# Substitutions in a nanobody against a cupredoxin domain-containing protein

The target is a cupredoxin domain-containing protein from Burkholderiales.

Target sequence: MKSLQRRRFIQQGIACATGALFAAAGSTALAAESATYALTIHDDKFEPETLQVPAGKRVKIAITNARKSPSEFESAELSREKIVPAGLTLDLWIGPLKPGKYAFFDDFNPAVKGWIEVTAKGQ

Starting nanobody, numbered sequentially along the chain: QVKLQESGGGLVQPGGSLRLSCASSVPIFSLAYLGWYRQAPGKQRELVAGIYDGVKLKYADSVKGRFTISRDDAKNTVFLQMNSLTTEDTAVYYCNAVLDSDYSNSLYWGQGTQVTVSS

Predicted structure:
């Protein structure tokens, strides 16, 4: 009753290959480029309202629209404009950025605003 | 440029069925999202059903169990099968597609097809 699919023979094969490659190659470069941050659009707010990300790195934000209508991550300061259909999660890449606080809003619901806060990590 | 053309709307009695089609001018496997929204008079356009990343499905709660979205890549067409229709399903139905990139995207709408559920 352990399902072959649940035992993830695929996962075991993936894990072995990924583990070997990750151990051999995963020293530094993969960790530096794989950070993903979550952001959710609601009718009355972004969650979180301020998203913390590191300076000096390109980062990926997974933006989920929890509304029933299209919405948007829009920021002139970041030069980014990503429309997200209802119920969809889309990725947005930002950076590398200098430390600071960068505003964004939902152009489909402009009273709803948020910030990306970029901090230098003791480097 | 992506052009989308809906068809299959019309007048139907409560309890009836309709099947909507949306033809795309580009291969639909190249799109990050394909789906259907609807807009009743005086209301916001709202999600009905969508296909994400080619295989992930999302339905509005009000249509789950009654509506089915599907695709035919060879015909570059997305379908919406609508069963057990009620007067609350009356709306203009719009096909929607997203062509996505790392920093932005392009969002395309069809012209809409009217669905009217009336006794």
């Amino acid at each position: 009753m352990k399902s072959l699919q649940r035992r993830r023979f695929i996962q075991q094969g993936i894990a072995c290959a990924t583990g070997a490659l990750f151990a051999a190659a995963g020293s530094t470069a993969l960790a530096a480029e794989s950070a993903t941050y979550a952001l959710t659009i609601h009718d009355d707010k972004f969650e979180p309202e301020t998203l913390q990300v590191p300076a000096g790195k390109r980062v990926k934000i997974a933006i989920t629209n929890a509304r029933k209508s299209p919405s948007e991550f829009e920021s002139a300061e970041l030069s980014r404009e990503k429309i997200v259909p209802a119920g969809l999660t889309l990725d947005l890449w930002i950076g590398p950025l200098k430390p600071g606080k960068y505003a964004f809003f939902d152009d489909f619901n402009p009273a709803v605003k948020g910030w990306i806060e970029v901090t230098a990590k003791g480097q | 440029q992506v052009k989308l053309q809906e068809s299959g709307g019309g007048l139907v009695q409560p309890g009836g069925s309709l099947r909507l089609s949306c033809a795309s001018s580009v291969p639909i496997f190249s799109l990050a999202y394909l789906g259907w929204y609807r807009q009743a008079p005086g209301k916001q356009r709202e999600l009905v059903a969508g296909i994400y990343d080619g295989v992930k499905l999302k339905y509005a709660d009000s249509v789950k169990g009654r509506f089915t979205i599907s695709r035919d890549d060879a015909k570059n067409t997305v379908f919406l099968q609508m069963n057990s229709l009620t007067t609350e399903d009356t709306a203009v139905y719009y096909c929607n597609a997203v062509l996505d990139s790392d920093y932005s995207n392009s969002l395309y709408w069809g012209q809409g097809t009217q669905v009217t559920v009336s006794s």

All structures and outcomes here are computed predictions, not laboratory measurements.

## Side chains across the CDR loops

Step 1 makes Leu107Asp in the nanobody's CDR3, and predicted affinity decreases. Leu107 rests against the target's Ile83, whereas the aspartate variant cannot be placed on the target with confidence. A likely reason is that a charged group is costly to strip of water beside a hydrocarbon side chain. The starting design remains the running best.

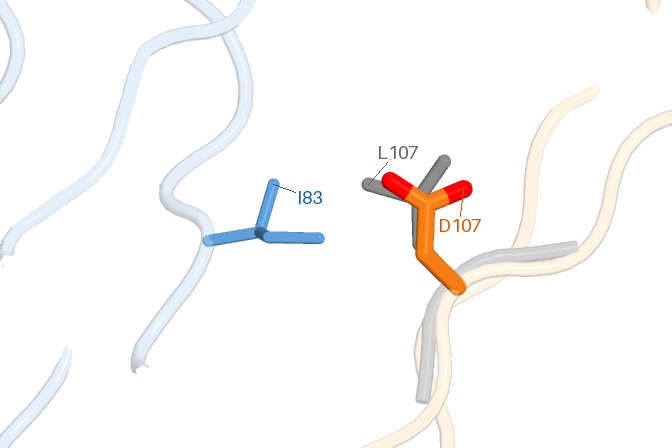
Leu107Asp is overlaid on the earlier pose near target Ile83, with the old side chain in gray, the new one in orange and the target in blue. Each close-up shows one of several predicted models, with close polar atoms joined by dashes; the discussion ignores those that don't recur across predictions.

Step 2, Tyr52His in CDR2, leaves predicted affinity about the same. Histidine keeps tyrosine's contact with target Leu88 and also reaches Leu90. Elsewhere, binder Asn105 gains a backbone hydrogen bond with target Glu81, while binder Gln44 loses its hydrogen bond to target Ser69. The smaller ring seems an adequate substitute with no net advantage, and Tyr52 stays.

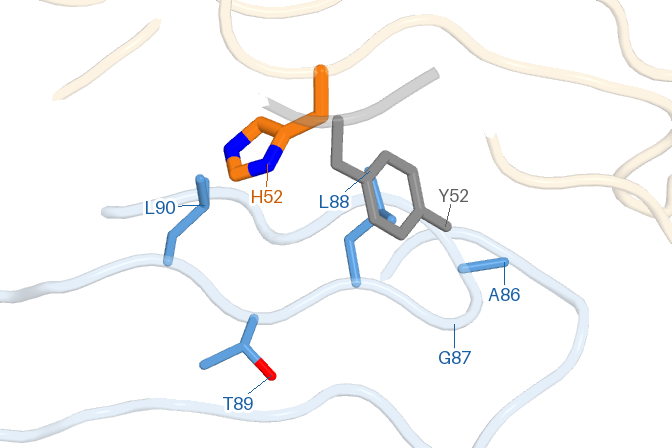
Tyr52His is shown beside the target stretch from Ala86 to Leu90.

With Tyr33Trp in CDR1, the design in step 3 is predicted to bind more tightly. Both rings lie against target Pro85 and Leu88, and the binder's framework residue Tyr37 now also touches target Ser69. Since position 33 keeps the same partners, the benefit may come from the broader indole ring covering these nonpolar residues more fully. This variant becomes the running best.

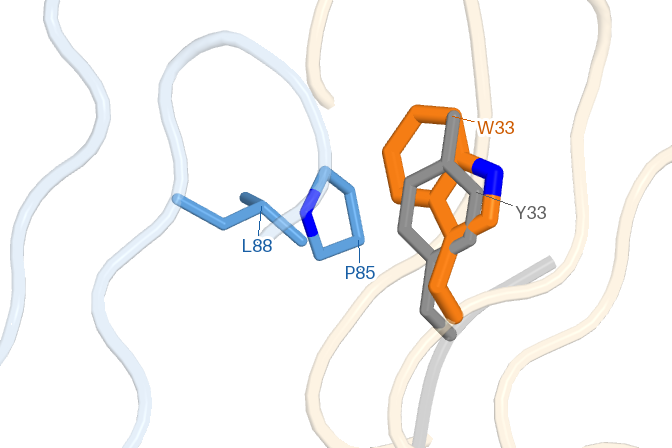
Tyr33Trp appears with target Pro85 and Leu88, the old binder superimposed on the new pose.

Step 4 tries Tyr103Phe in CDR3, which is predicted to bind more weakly. Tyr103 sits against target Arg80 and Trp93, and with phenylalanine no reliable binding arrangement emerges. Only a hydroxyl group is removed, and it has no identified hydrogen bond to the target, so the contacts do not explain the loss. Tyr103 is retained.

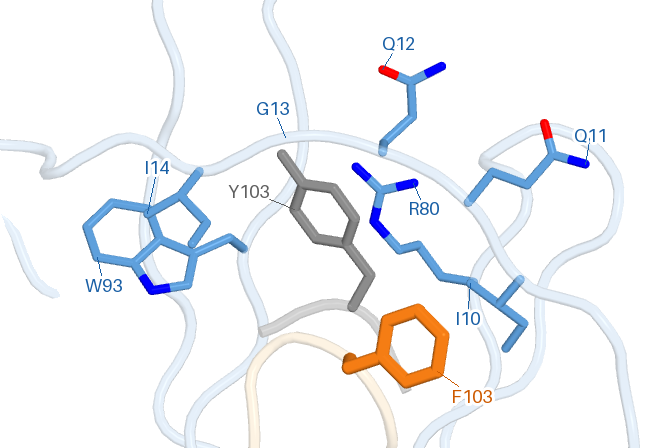
Tyr103Phe is overlaid on the earlier pose, with target Arg80, Trp93 and Ile10 through Ile14.

Predicted affinity decreases with step 5, Tyr52Trp in CDR2. Tryptophan touches target Leu90 as well as Leu88, but the nanobody shifts and its Tyr103 loses contact with target Trp93. Histidine reaches the same leucines without a penalty, which suggests that the bulk of tryptophan disturbs the fit elsewhere. The running best keeps Tyr52.

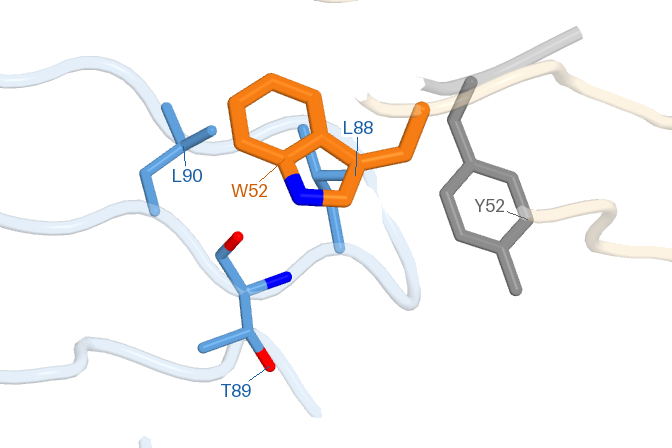
Tyr52Trp is shown with target Leu88, Thr89 and Leu90.

## CDR3 along the target strand at Lys82 and Ile83

Step 6 introduces Asp100Glu, and the variant is predicted to bind more weakly. Asp100 forms a salt bridge with target Lys82 and leans on target Leu90. Glutamate carries the same charge, yet its complex is too uncertain to interpret. Its extra methylene may put the carboxylate in the wrong place for the lysine. The substitution is dropped.

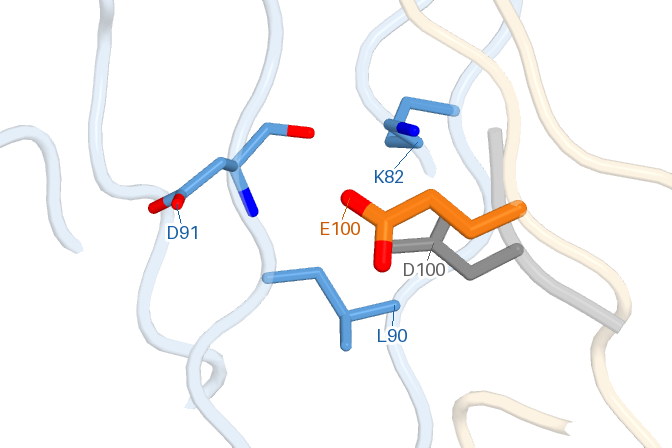
Asp100Glu is shown among target Lys82, Leu90 and Asp91.

In step 7, Asp100Gln at the same position, predicted affinity decreases sharply. Again there is no dependable pose. Glutamine is as long as glutamate but neutral, so it cannot replace the salt bridge to target Lys82. Together, these steps suggest that both reach and charge matter, and Asp100 stays.

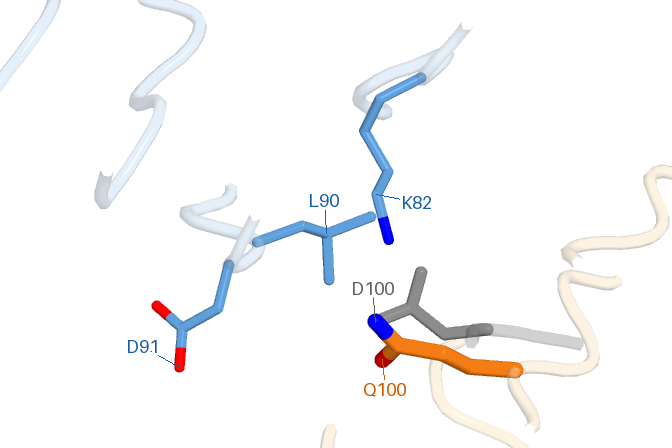
Asp100Gln is superimposed on the earlier pose beside target Lys82, Leu90 and Asp91.

Step 8 makes Asn105Ser, and the design is predicted to bind much more tightly. Like asparagine, serine nestles against target Lys82 and Ile83 and hydrogen bonds to the Ile83 backbone. Around it, however, the nanobody settles into a different position. Binder Lys58 now meets target Leu88, binder Leu107 reaches target Pro70, and binder Val98 moves from target Pro85 to Ile83. The backbone hydrogen bonds from binder Ser101 to target Lys82 and from binder Asp102 to target Trp93 are lost.

One reading is that the shorter side chain preserves the link to the strand while letting the rest of the interface seat better. Ser105 joins Trp33 in the running best.

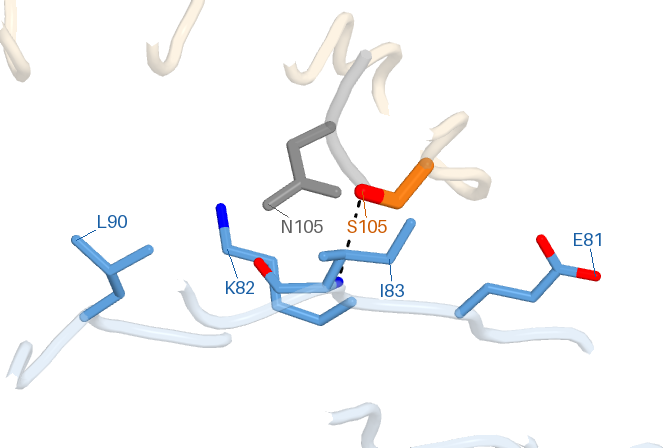
Asn105Ser is shown with target Glu81, Lys82, Ile83 and Leu90.

Step 9 is Leu107Ile, and predicted affinity increases. Both side chains contact target Pro70, Ile83 and Phe108, so no new partner accounts for the gain. Isoleucine is the same size as leucine but branches closer to the backbone, a shape that may suit this nonpolar patch better. Ile107 is carried forward.

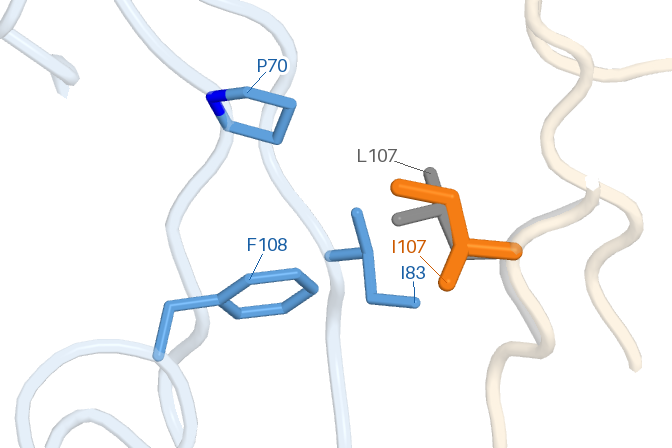
Leu107Ile appears beside target Pro70, Ile83 and Phe108.

## CDR1 and the surface around target Pro85

Step 10, Ala32Asn, makes little difference to predicted affinity. Neither residue holds a consistent contact with the target, which probably explains why the more polar side chain is tolerated. Binder Tyr52 picks up a contact with target Leu90, to no evident benefit. The running best keeps Ala32.

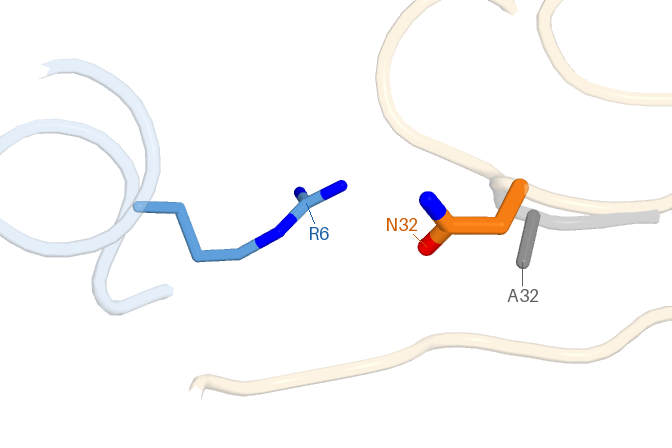
Ala32Asn is shown with target Arg6, the old binder overlaid on the new pose.

Next door, Trp33Asn in step 11 is predicted to bind far more weakly. Tryptophan covers target Pro85 and Leu88, while the asparagine variant finds no convincing placement. A small polar amide presumably cannot supply the same nonpolar surface. The order of tryptophan, then tyrosine, then asparagine fits a preference for a broad aromatic face, and Trp33 remains.

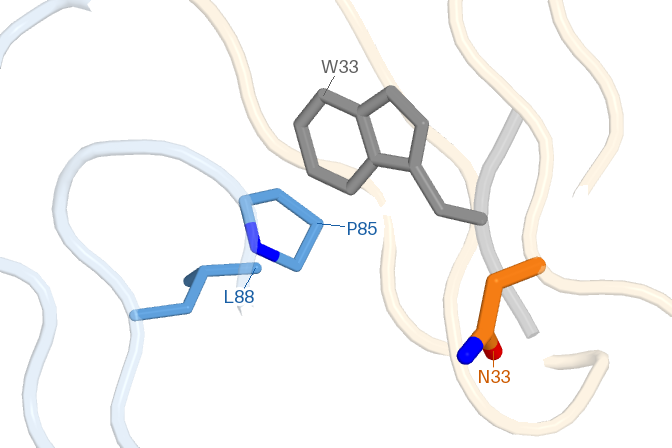
Trp33Asn is shown against target Pro85 and Leu88.

## CDR3 and CDR2 around target Ile83 and Leu88

Step 12 tries Ser105Val in CDR3, and predicted affinity decreases steeply. Serine lies against target Lys82 and Ile83 and bonds to the latter's backbone, but the valine complex cannot be modelled reliably. Valine has no hydroxyl to offer, and its branched side chain may crowd the strand. Ser105 is kept.

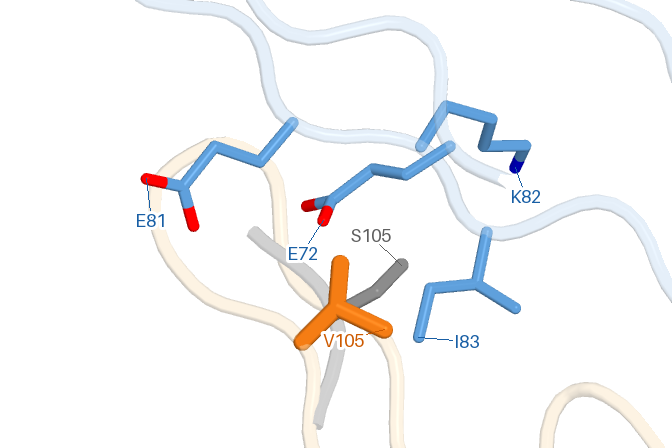
Ser105Val appears with target Glu72, Glu81, Lys82 and Ile83.

The variant in step 13, Tyr52Ile in CDR2, is predicted to bind much more weakly. Tyrosine's contact with target Leu88 gives way to an uncertain pose. Isoleucine might seem a natural partner for leucine, so hydrophobicity alone appears insufficient. With histidine tolerated and tryptophan disfavored, albeit in earlier backgrounds, the position seems to prefer a flat ring of moderate size. Tyr52 stays.

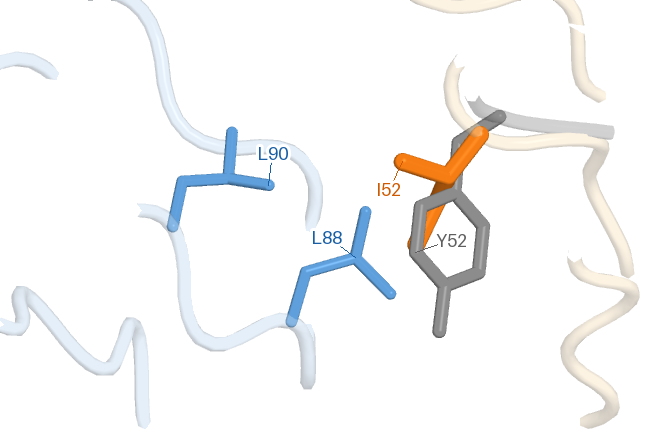
Tyr52Ile is overlaid on the earlier pose next to target Leu88 and Leu90.

Step 14 makes Ile107Phe in CDR3, with predicted affinity essentially unchanged. Phenylalanine still touches target Pro70 and Ile83 but trades Phe108 for Val84 and Pro85 as the nanobody repositions. Binder Gln44 and the Arg45 backbone gain hydrogen bonds to target Ser69, and binder Asp100 meets target Leu90. In exchange, binder Tyr37, Val98 and Ser104 lose their respective contacts with target Ser69, Ile83 and Glu81. These gains and losses appear to cancel, and the running best keeps Ile107.

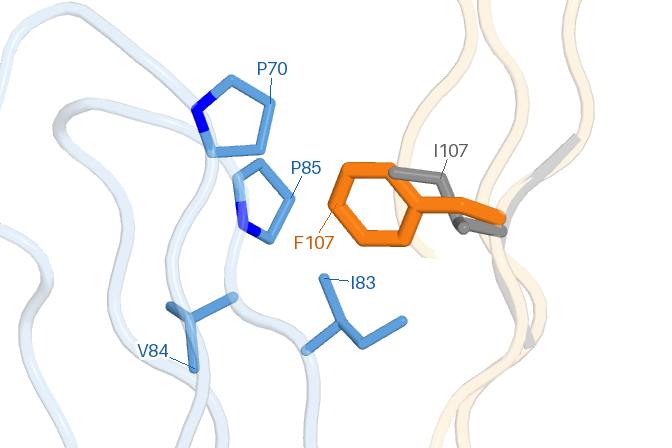
Ile107Phe is shown with target Pro70, Ile83, Val84 and Pro85, the old binder superimposed on the new pose.

With Ser105Asp in CDR3, step 15, predicted affinity decreases greatly. Serine's fit against target Lys82 and Ile83 is replaced by no trustworthy arrangement, despite the lysine's positive charge. A charged aspartate side chain cannot donate a hydrogen bond as serine and asparagine can, and it may also be repelled by target Glu81. The substitution is discarded.

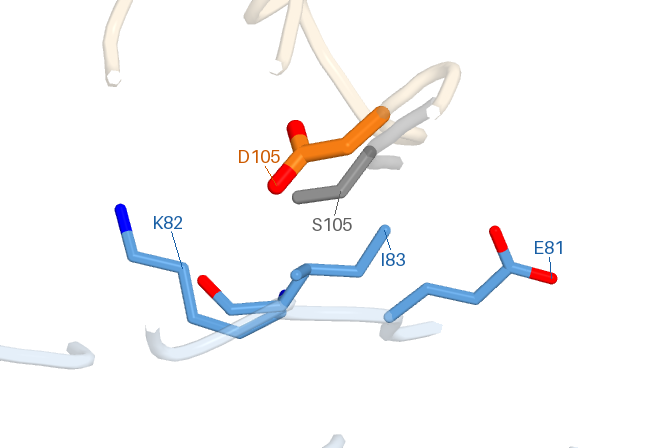
Ser105Asp is overlaid on the earlier pose beside target Glu81, Lys82 and Ile83.

## The whole interface

The best design overall is Tyr33Trp/Asn105Ser/Leu107Ile. It is predicted to bind much more tightly than the starting nanobody, and its interface is modelled with confidence.

Final sequence: QVKLQESGGGLVQPGGSLRLSCASSVPIFSLAWLGWYRQAPGKQRELVAGIYDGVKLKYADSVKGRFTISRDDAKNTVFLQMNSLTTEDTAVYYCNAVLDSDYSSSIYWGQGTQVTVSS

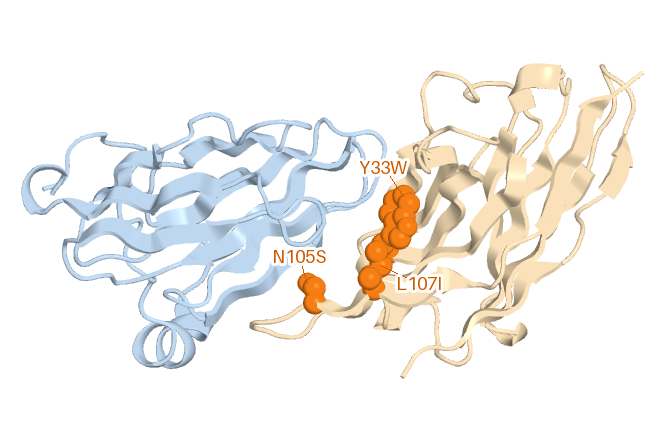
The final complex shows the target in pale blue and the binder in pale orange, with the side chains from Tyr33Trp/Asn105Ser/Leu107Ile as orange spheres.

The predictions favor a binder that covers the target's nonpolar patches. Target Pro85 and Leu88 are best served by a large aromatic residue at binder position 33, with tryptophan leading those tried. Position 52, also on Leu88, suits a medium ring such as tyrosine or histidine. Around target Pro70 and Ile83, position 107 calls for a hydrophobic side chain: isoleucine outperforms leucine, and phenylalanine does about as well as isoleucine.

Along the target strand from Arg80 to Ile83, the predictions favor closely fitted polar groups in CDR3: aspartate at 100 for the salt bridge to Lys82, tyrosine at 103 against Arg80, and a small serine at 105 bonded to the Ile83 backbone. Binder Tyr37, Leu47, Lys58 and Trp109 also contact the target in the final model, though no step tests them.

The changes to avoid, by these predictions, are a negative charge at 105 or 107, valine at 105, a small polar residue at 33, an oversized or aliphatic one at 52, a longer or neutral replacement for Asp100, and removal of the Tyr103 hydroxyl.